The target is a DUF4262 domain-containing protein from Hymenobacteraceae: MTDEQIREYFEKVDKNINESGYHLTNVFATAETPSFCYSTGIFKSFNIPEIFISSLPPGLCSEIIENYVEAFKESKEAKRNQRLDFLTERFPVYLIDVPVPSLKEYVLSSIKIYGDEEYKYLQVIYPDTKGNFPNDAGYDYDQEIMGEFNN

The starting design is a 94-residue minibinder: QKERRKKEMRLQRKLVIQIFMEKMQEDIKKILGDDAYNFQIYVFPFEEDDPIKFKFRINDDGLTEEQRKQIEEVFEEFKEFFDEINKEFEEEFQ

Folding the sequences together gives this model.
Amino acid sequence: MTDEQIREYFEKVDKNINESGYHLTNVFATAETPSFCYSTGIFKSFNIPEIFISSLPPGLCSEIIENYVEAFKESKEAKRNQRLDFLTERFPVYLIDVPVPSLKEYVLSSIKIYGDEEYKYLQVIYPDTKGNFPNDAGYDYDQEIMGEFNN
Amino acid sequence: QKERRKKEMRLQRKLVIQIFMEKMQEDIKKILGDDAYNFQIYVFPFEEDDPIKFKFRINDDGLTEEQRKQIEEVFEEFKEFFDEINKEFEEEFQ
Repeated sequence: MTDEQIREYFEKVDKNINESGYHLTNVFATAETPSFCYSTGIFKSFNIPEIFISSLPPGLCSEIIENYVEAFKESKEAKRNQRLDFLTERFPVYLIDVPVPSLKEYVLSSIKIYGDEEYKYLQVIYPDTKGNFPNDAGYDYDQEIMGEFNN
Repeated sequence: QKERRKKEMRLQRKLVIQIFMEKMQEDIKKILGDDAYNFQIYVFPFEEDDPIKFKFRINDDGLTEEQRKQIEEVFEEFKEFFDEINKEFEEEFQ
């Protein structure tokens, strides 16, 4: 991939941030790492943290992140470490803080866009089909937890 | 110094792969519209230094023959891209 192709991609990312407030990146699973989704631009556009989601399908990630922005963009204060029932109708979630250094090999577009500027991430924590969250016995989903989750 | 440069090249490769995977998803969305979320793609580098492999799984009940053909053409384009990256990786880490 040429330097021009990379530059054109980030022009698209910048355009999405300017027009829609953020860009979403979906990364496929590897043998070592589950799939994941992350936003770039929510912090710049709305002054609330970016979102990281492990292992959910892209469409559901887009739904959750869109609802997150709509819910918190006016108040400028996302609700952390508590049960939220309104980011999707499918299940409740928690939002937890994630140190950006913990995401240094994940949120590569955000690292490129923000550079040395300060930005923050929250991770969406979701339950399995039985309603168990990651710290519950019997949790059986392949969600990679990048911060500390205590419910 | 050589290990630092090797690490930087690995991160650059991950970024380029993320960019092309997004282009693939956009192309698939143009073909499938809202049904694109029924589409699963797996990328299989088993080790960071291994050649990149990928496997595509389509839950394709209800796809037309034309849609399937168009998706296969998208896959072939990205297969060629990954083959080029794998060749460059072998040349640099030999």

The binder's first helix lies across target residues Met1, Tyr9, Phe10 and Leu108, while its first strand runs beside target Phe28 and Ala29. The structures here are computed, so every effect on binding is a prediction rather than a measurement. A variant that scores above the baseline, initially the starting design, replaces it.

## Variant 1

What do E22D in the first helix and E22D's partner change, Y37F in a loop, do? They score above the start, and both are kept. Asp22 gives up a salt bridge to target Lys12 but retains hydrogen bonds to target Tyr9 and His23, adding contact with target Thr25 and a bond to the Asn26 backbone. Phe37 meets target Pro57, where tyrosine had no lasting contact. Either change could be responsible.

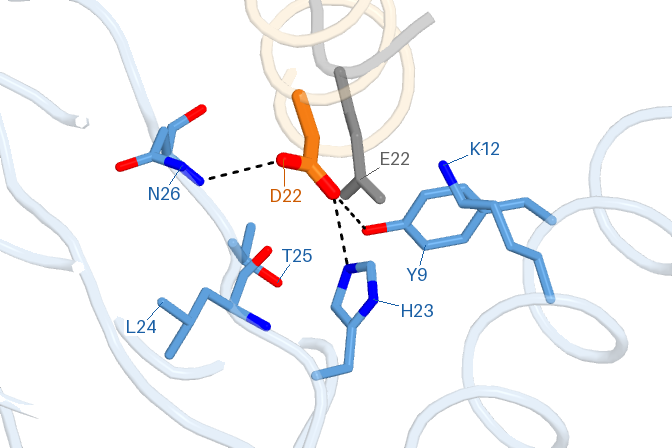
E22D, with the old side chain gray, the new one orange, and target residues including Tyr9, His23 and Asn26 blue. These views use one predicted model apiece and draw its polar contacts as dashes; some don't hold up in repeat predictions, and the text doesn't count them.

## Variant 2

How does L15Y fare with F81N? The pair scores below the baseline. Tyr15 keeps leucine's contacts with target Phe10 and Leu108 and adds Lys112. In the second helix, Asn81 loses the ring's contact with target Met1, a possible source of the cost.

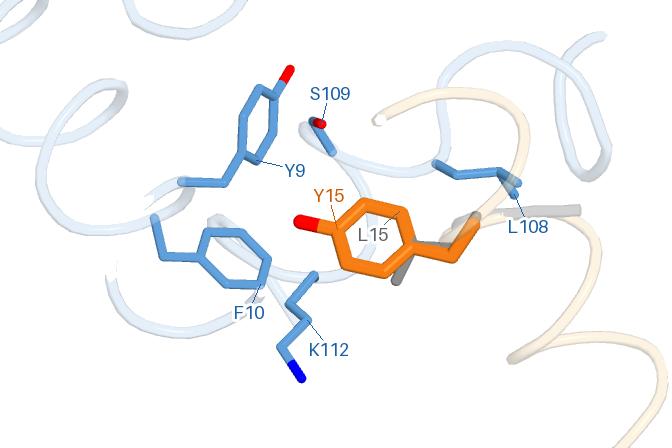
L15Y beside target Phe10, Leu108 and Lys112.

## Variant 3

What follows from D22H and F44V? Binding is less likely, by the model. His22 still bonds to the target's Asn26 backbone but no longer to its Tyr9 and His23, which may prefer a carboxylate partner. Val44, on the first strand, only grazes target Ala31.

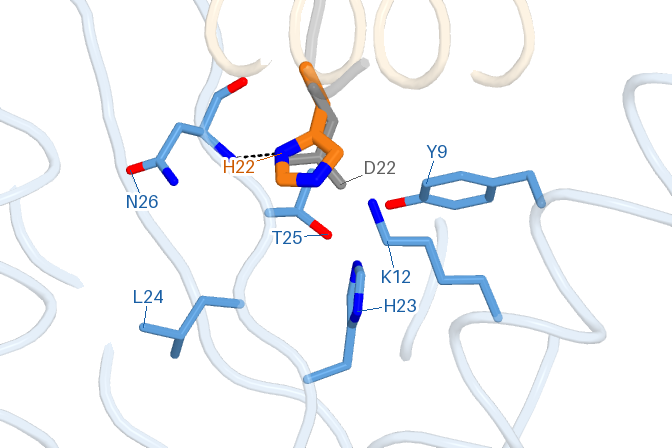
D22H among target Tyr9, His23 and Asn26.

## Variant 4

Do Q40K in a loop and F82L in the second helix matter? They score above the baseline and join it. Neither position holds a steady target contact before or after, so direct contacts do not explain the gain. Elsewhere, binder Tyr42 now rests against target Ala29, and binder Val43 gains a backbone hydrogen bond with target Ala31.

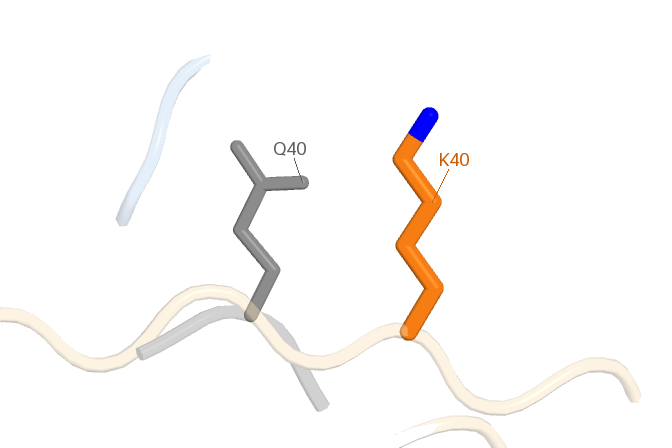
Q40K, with the old binder laid onto the new pose and no target residue near enough to draw.

## Variant 5

Where do E26D and V43K land? They score about level with the baseline, which stays. Asp26 preserves the salt bridge to target Lys12. Lys43 touches target Ala29 but loses valine's backbone bonds to Ala29 and Ala31. New contacts from binder Leu11 and Leu15 may compensate.

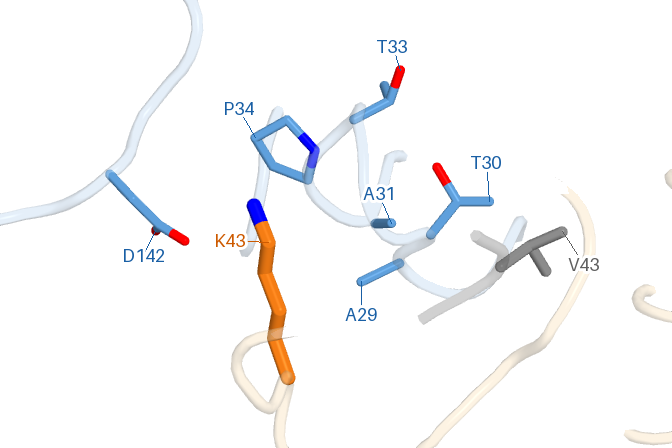
V43K near target Ala29, Thr30 and Ala31, with the old binder laid onto the new pose.

## Variant 6

What happens with L15Y, Q18D, I19T and F46V together? The variant scores far below the baseline, and the model cannot place it reliably. In the baseline, Gln18 hydrogen-bonds to target Tyr38 and the Tyr106 backbone, while Ile19 nestles among target Met1, Ile6, Tyr9 and Phe10. Aspartate may be too short for those bonds and threonine too polar for that patch, though no change is tested alone.

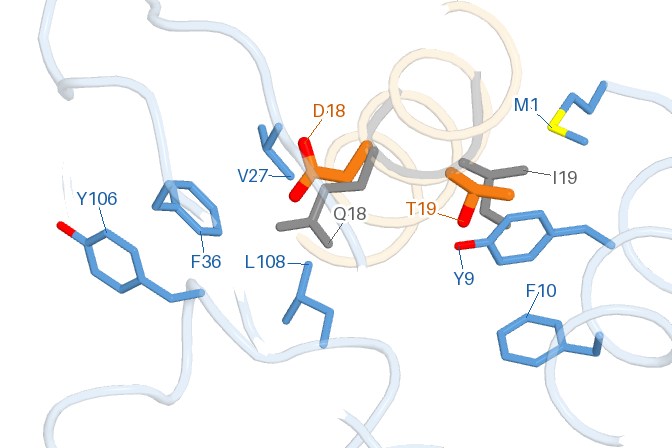
Q18D and I19T with target Tyr9, Phe10, Tyr106 and Leu108.

## Variant 7

How does the model judge M21W with F81Q? It finds this variant less likely to bind. Trp21 touches target Val27 and Phe28 just as methionine did, so its bulk finds no new partner. Gln81 loses target Met1, and binder Asp22 loses its bond to the target's Asn26 backbone.

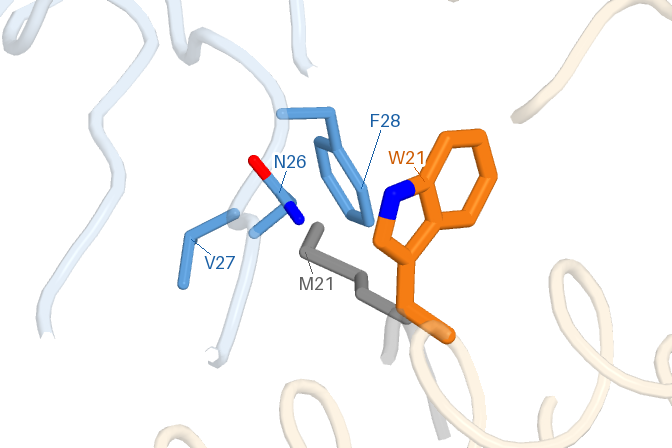
M21W beside target Asn26, Val27 and Phe28.

## Variant 8

What is the effect of K14I and E26D, both in the first helix? Predicted binding is about unchanged, and neither is kept. Ile14 trades a salt bridge with target Glu105 for nonpolar contact with target Leu108, while Asp26 still pairs with target Lys12. The bridge from binder position 14 thus seems replaceable.

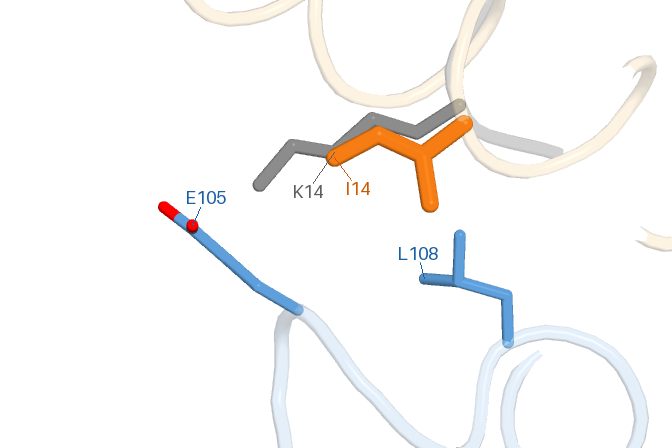
K14I with target Glu105 and Leu108.

## Variant 9

How do M24T, Q25N, N38G and V43M compare with the baseline? They score above it, and all four carry forward. Thr24 and Asn25 stay against target Phe28, and the shorter amide of Asn25 adds a hydrogen bond to the target's Asn26 backbone. Met43 also reaches target Phe28, keeping the backbone bond to Ala29 but not Ala31. In the loop, Gly38 just brushes target Pro57. A snugger fit around the target's strand may explain the gain.

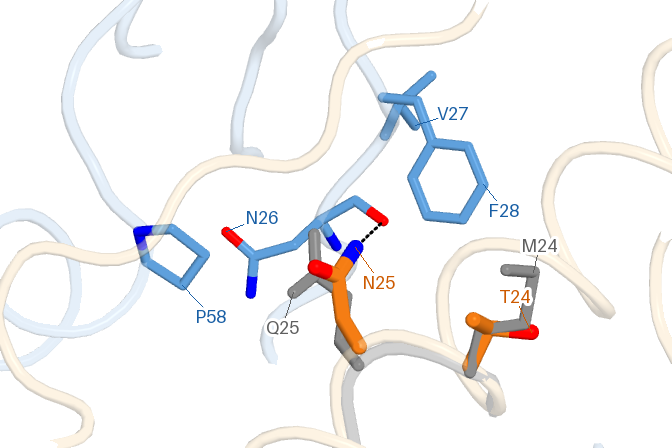
Q25N and M24T near target Asn26, Val27 and Phe28.

## Variant 10

What comes of V16T, F20Y, F56I and F78L? The set scores below the baseline. Thr16 only skims target Met1, which valine lay against, although Tyr20 keeps that contact. Leu78 still meets target Phe28, but Ile56 on the second strand does not. Thinner hydrophobic packing at either spot is a plausible cause.

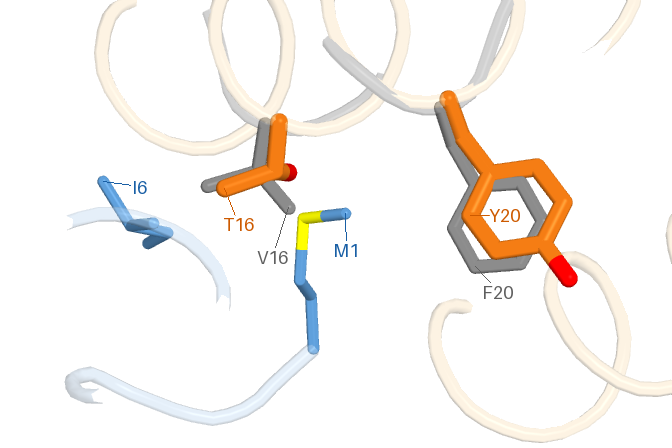
V16T and F20Y beside target Met1 and Ile6.

## Variant 11

How does the second helix respond to F78Y and F81E? Modelled binding becomes less likely. Tyr78 loses phenylalanine's contact with target Phe28, perhaps because a hydroxyl suits that nonpolar cluster poorly. Glu81, like the ring before it, hardly reaches target Met1.

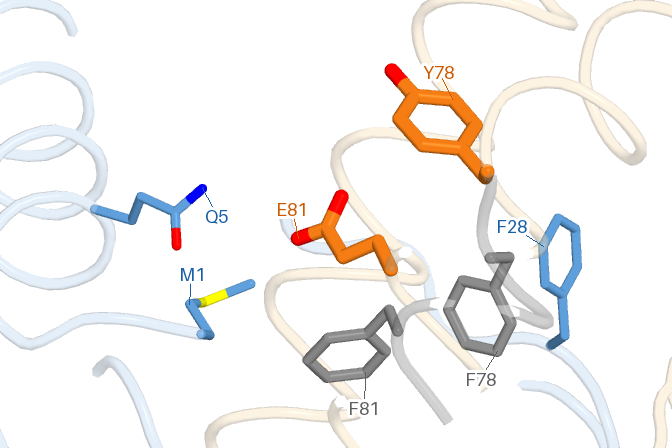
F81E and F78Y with target Met1, Gln5 and Phe28.

## Variant 12

Where do K23L and F56L leave the design? It scores below the baseline. Leu23 gains a contact with target Tyr9 that lysine lacked, but Leu56 loses target Phe28. The lost aromatic contact may outweigh the new one.

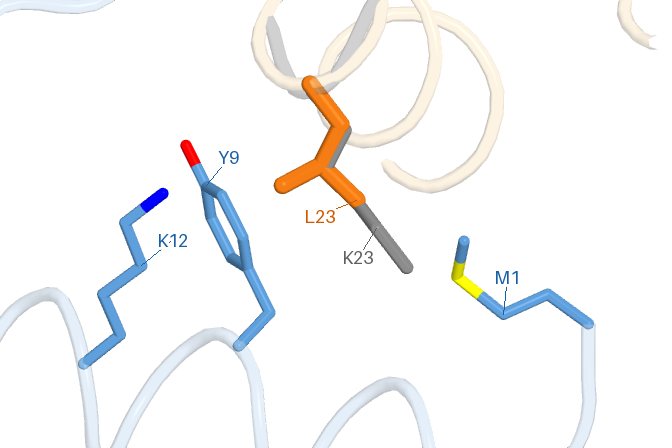
K23L near target Met1, Tyr9 and Lys12.

## Variant 13

What about V16Q, N25Q, M43A and F44L? By the model, this combination is less likely to bind. Gln16 adds a hydrogen bond to the target's Met1 backbone, but Gln25 drops the one to target Asn26. Ala43 gives up both target Phe28 and the backbone pairing with Ala29, and Leu44 loses a faint contact with target Ala31. The losses along the target's strand probably dominate.

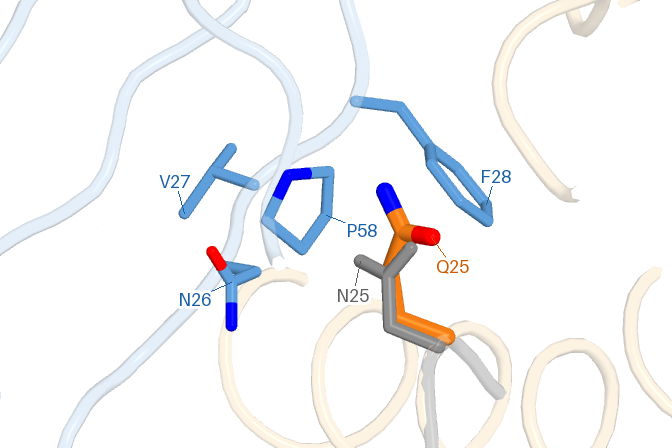
N25Q beside target Asn26, Val27 and Phe28.

## Variant 14

How does F56L fare when paired with E88K? It scores below the baseline. Leu56 again loses target Phe28, while position 88 in the second helix has no lasting target contact either way. Together with variants 10 and 12, this suggests that the ring of binder Phe56 matters, although it is never changed alone.

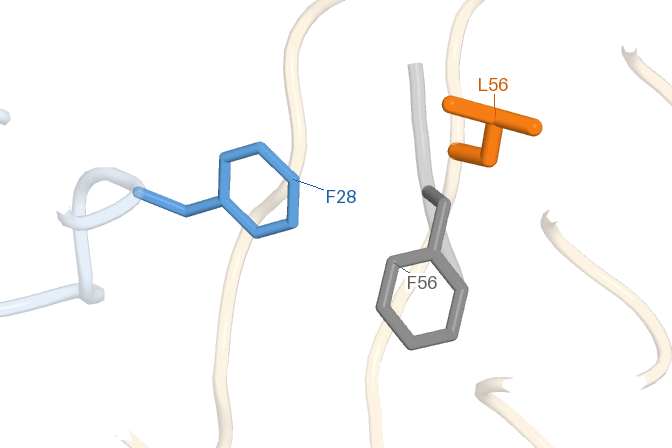
F56L with target Phe28.

## Variant 15

What do D50G in a loop and F81E produce? The result is less likely to bind, according to the model. Binder position 50 stays clear of the target, and Glu81 loses only a marginal contact with target Met1. The cost may be indirect, since binder Ile19 parts from target Phe10 and binder Phe56 from target Phe28.

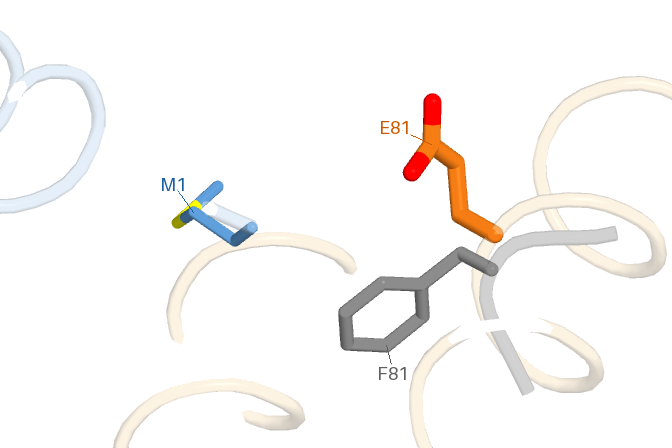
F81E with target Met1.

## Variant 16

How do I19W and D22V affect the design? It scores far below the baseline, and the binder shifts on the target. Trp19 meets target Gln5 and Tyr9 but loses isoleucine's contacts with Met1, Ile6 and Phe10, suggesting it is too large for that patch. The side chain of Val22 cannot make aspartate's hydrogen bonds and only skirts the target's strand.

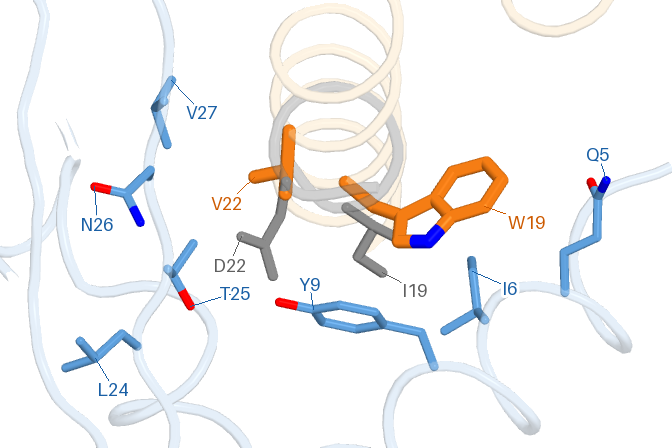
D22V and I19W among target Gln5, Tyr9, Thr25 and Asn26.

## The resulting design

Variant 9 is the best overall, carrying E22D, M24T, Q25N, Y37F, N38G, Q40K, V43M and F82L. It scores far above the start, and its interface is predicted with confidence.

Its sequence is: QKERRKKEMRLQRKLVIQIFMDKTNEDIKKILGDDAFGFKIYMFPFEEDDPIKFKFRINDDGLTEEQRKQIEEVFEEFKEFLDEINKEFEEEFQ

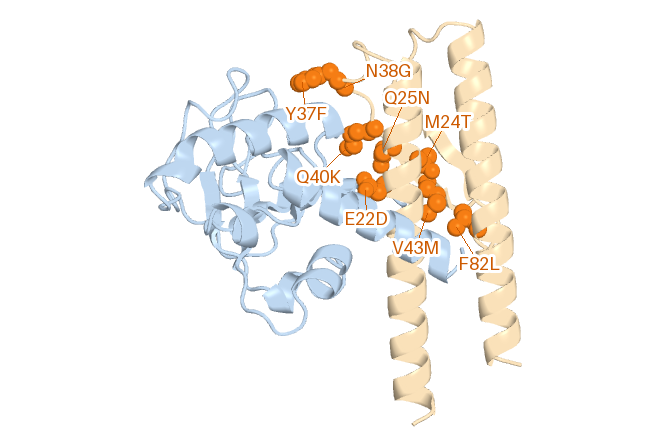
The final complex, with the target pale blue, the binder pale orange and side chains that differ from the start as orange spheres.

## What this target wants

The predictions favor a first helix with medium-sized hydrophobic residues, Leu15 and Ile19, against the patch around target Phe10. Beside them belong hydrogen-bonding side chains: an amide at 18 for target Tyr38, a short carboxylate at 22 for target Tyr9 and His23, and a short amide at 25 for the target's Asn26 backbone.

They also favor enclosing target Phe28 with binder Met21, Ile41, Met43, Phe56 and Phe78, while the first strand pairs with the target's Ala29 backbone. At the edge, binder Phe37 lies against target Gly59 and Leu60, and binder Lys40 bonds to target Ser55.

Because changes come in groups, the cautions are inferences. The predictions disfavor bulky or polar residues at binder position 19, loss of the carboxylate at 22, aliphatic replacements for Phe56, and polar replacements for Phe81, even though that residue ends up at the fringe of the interface.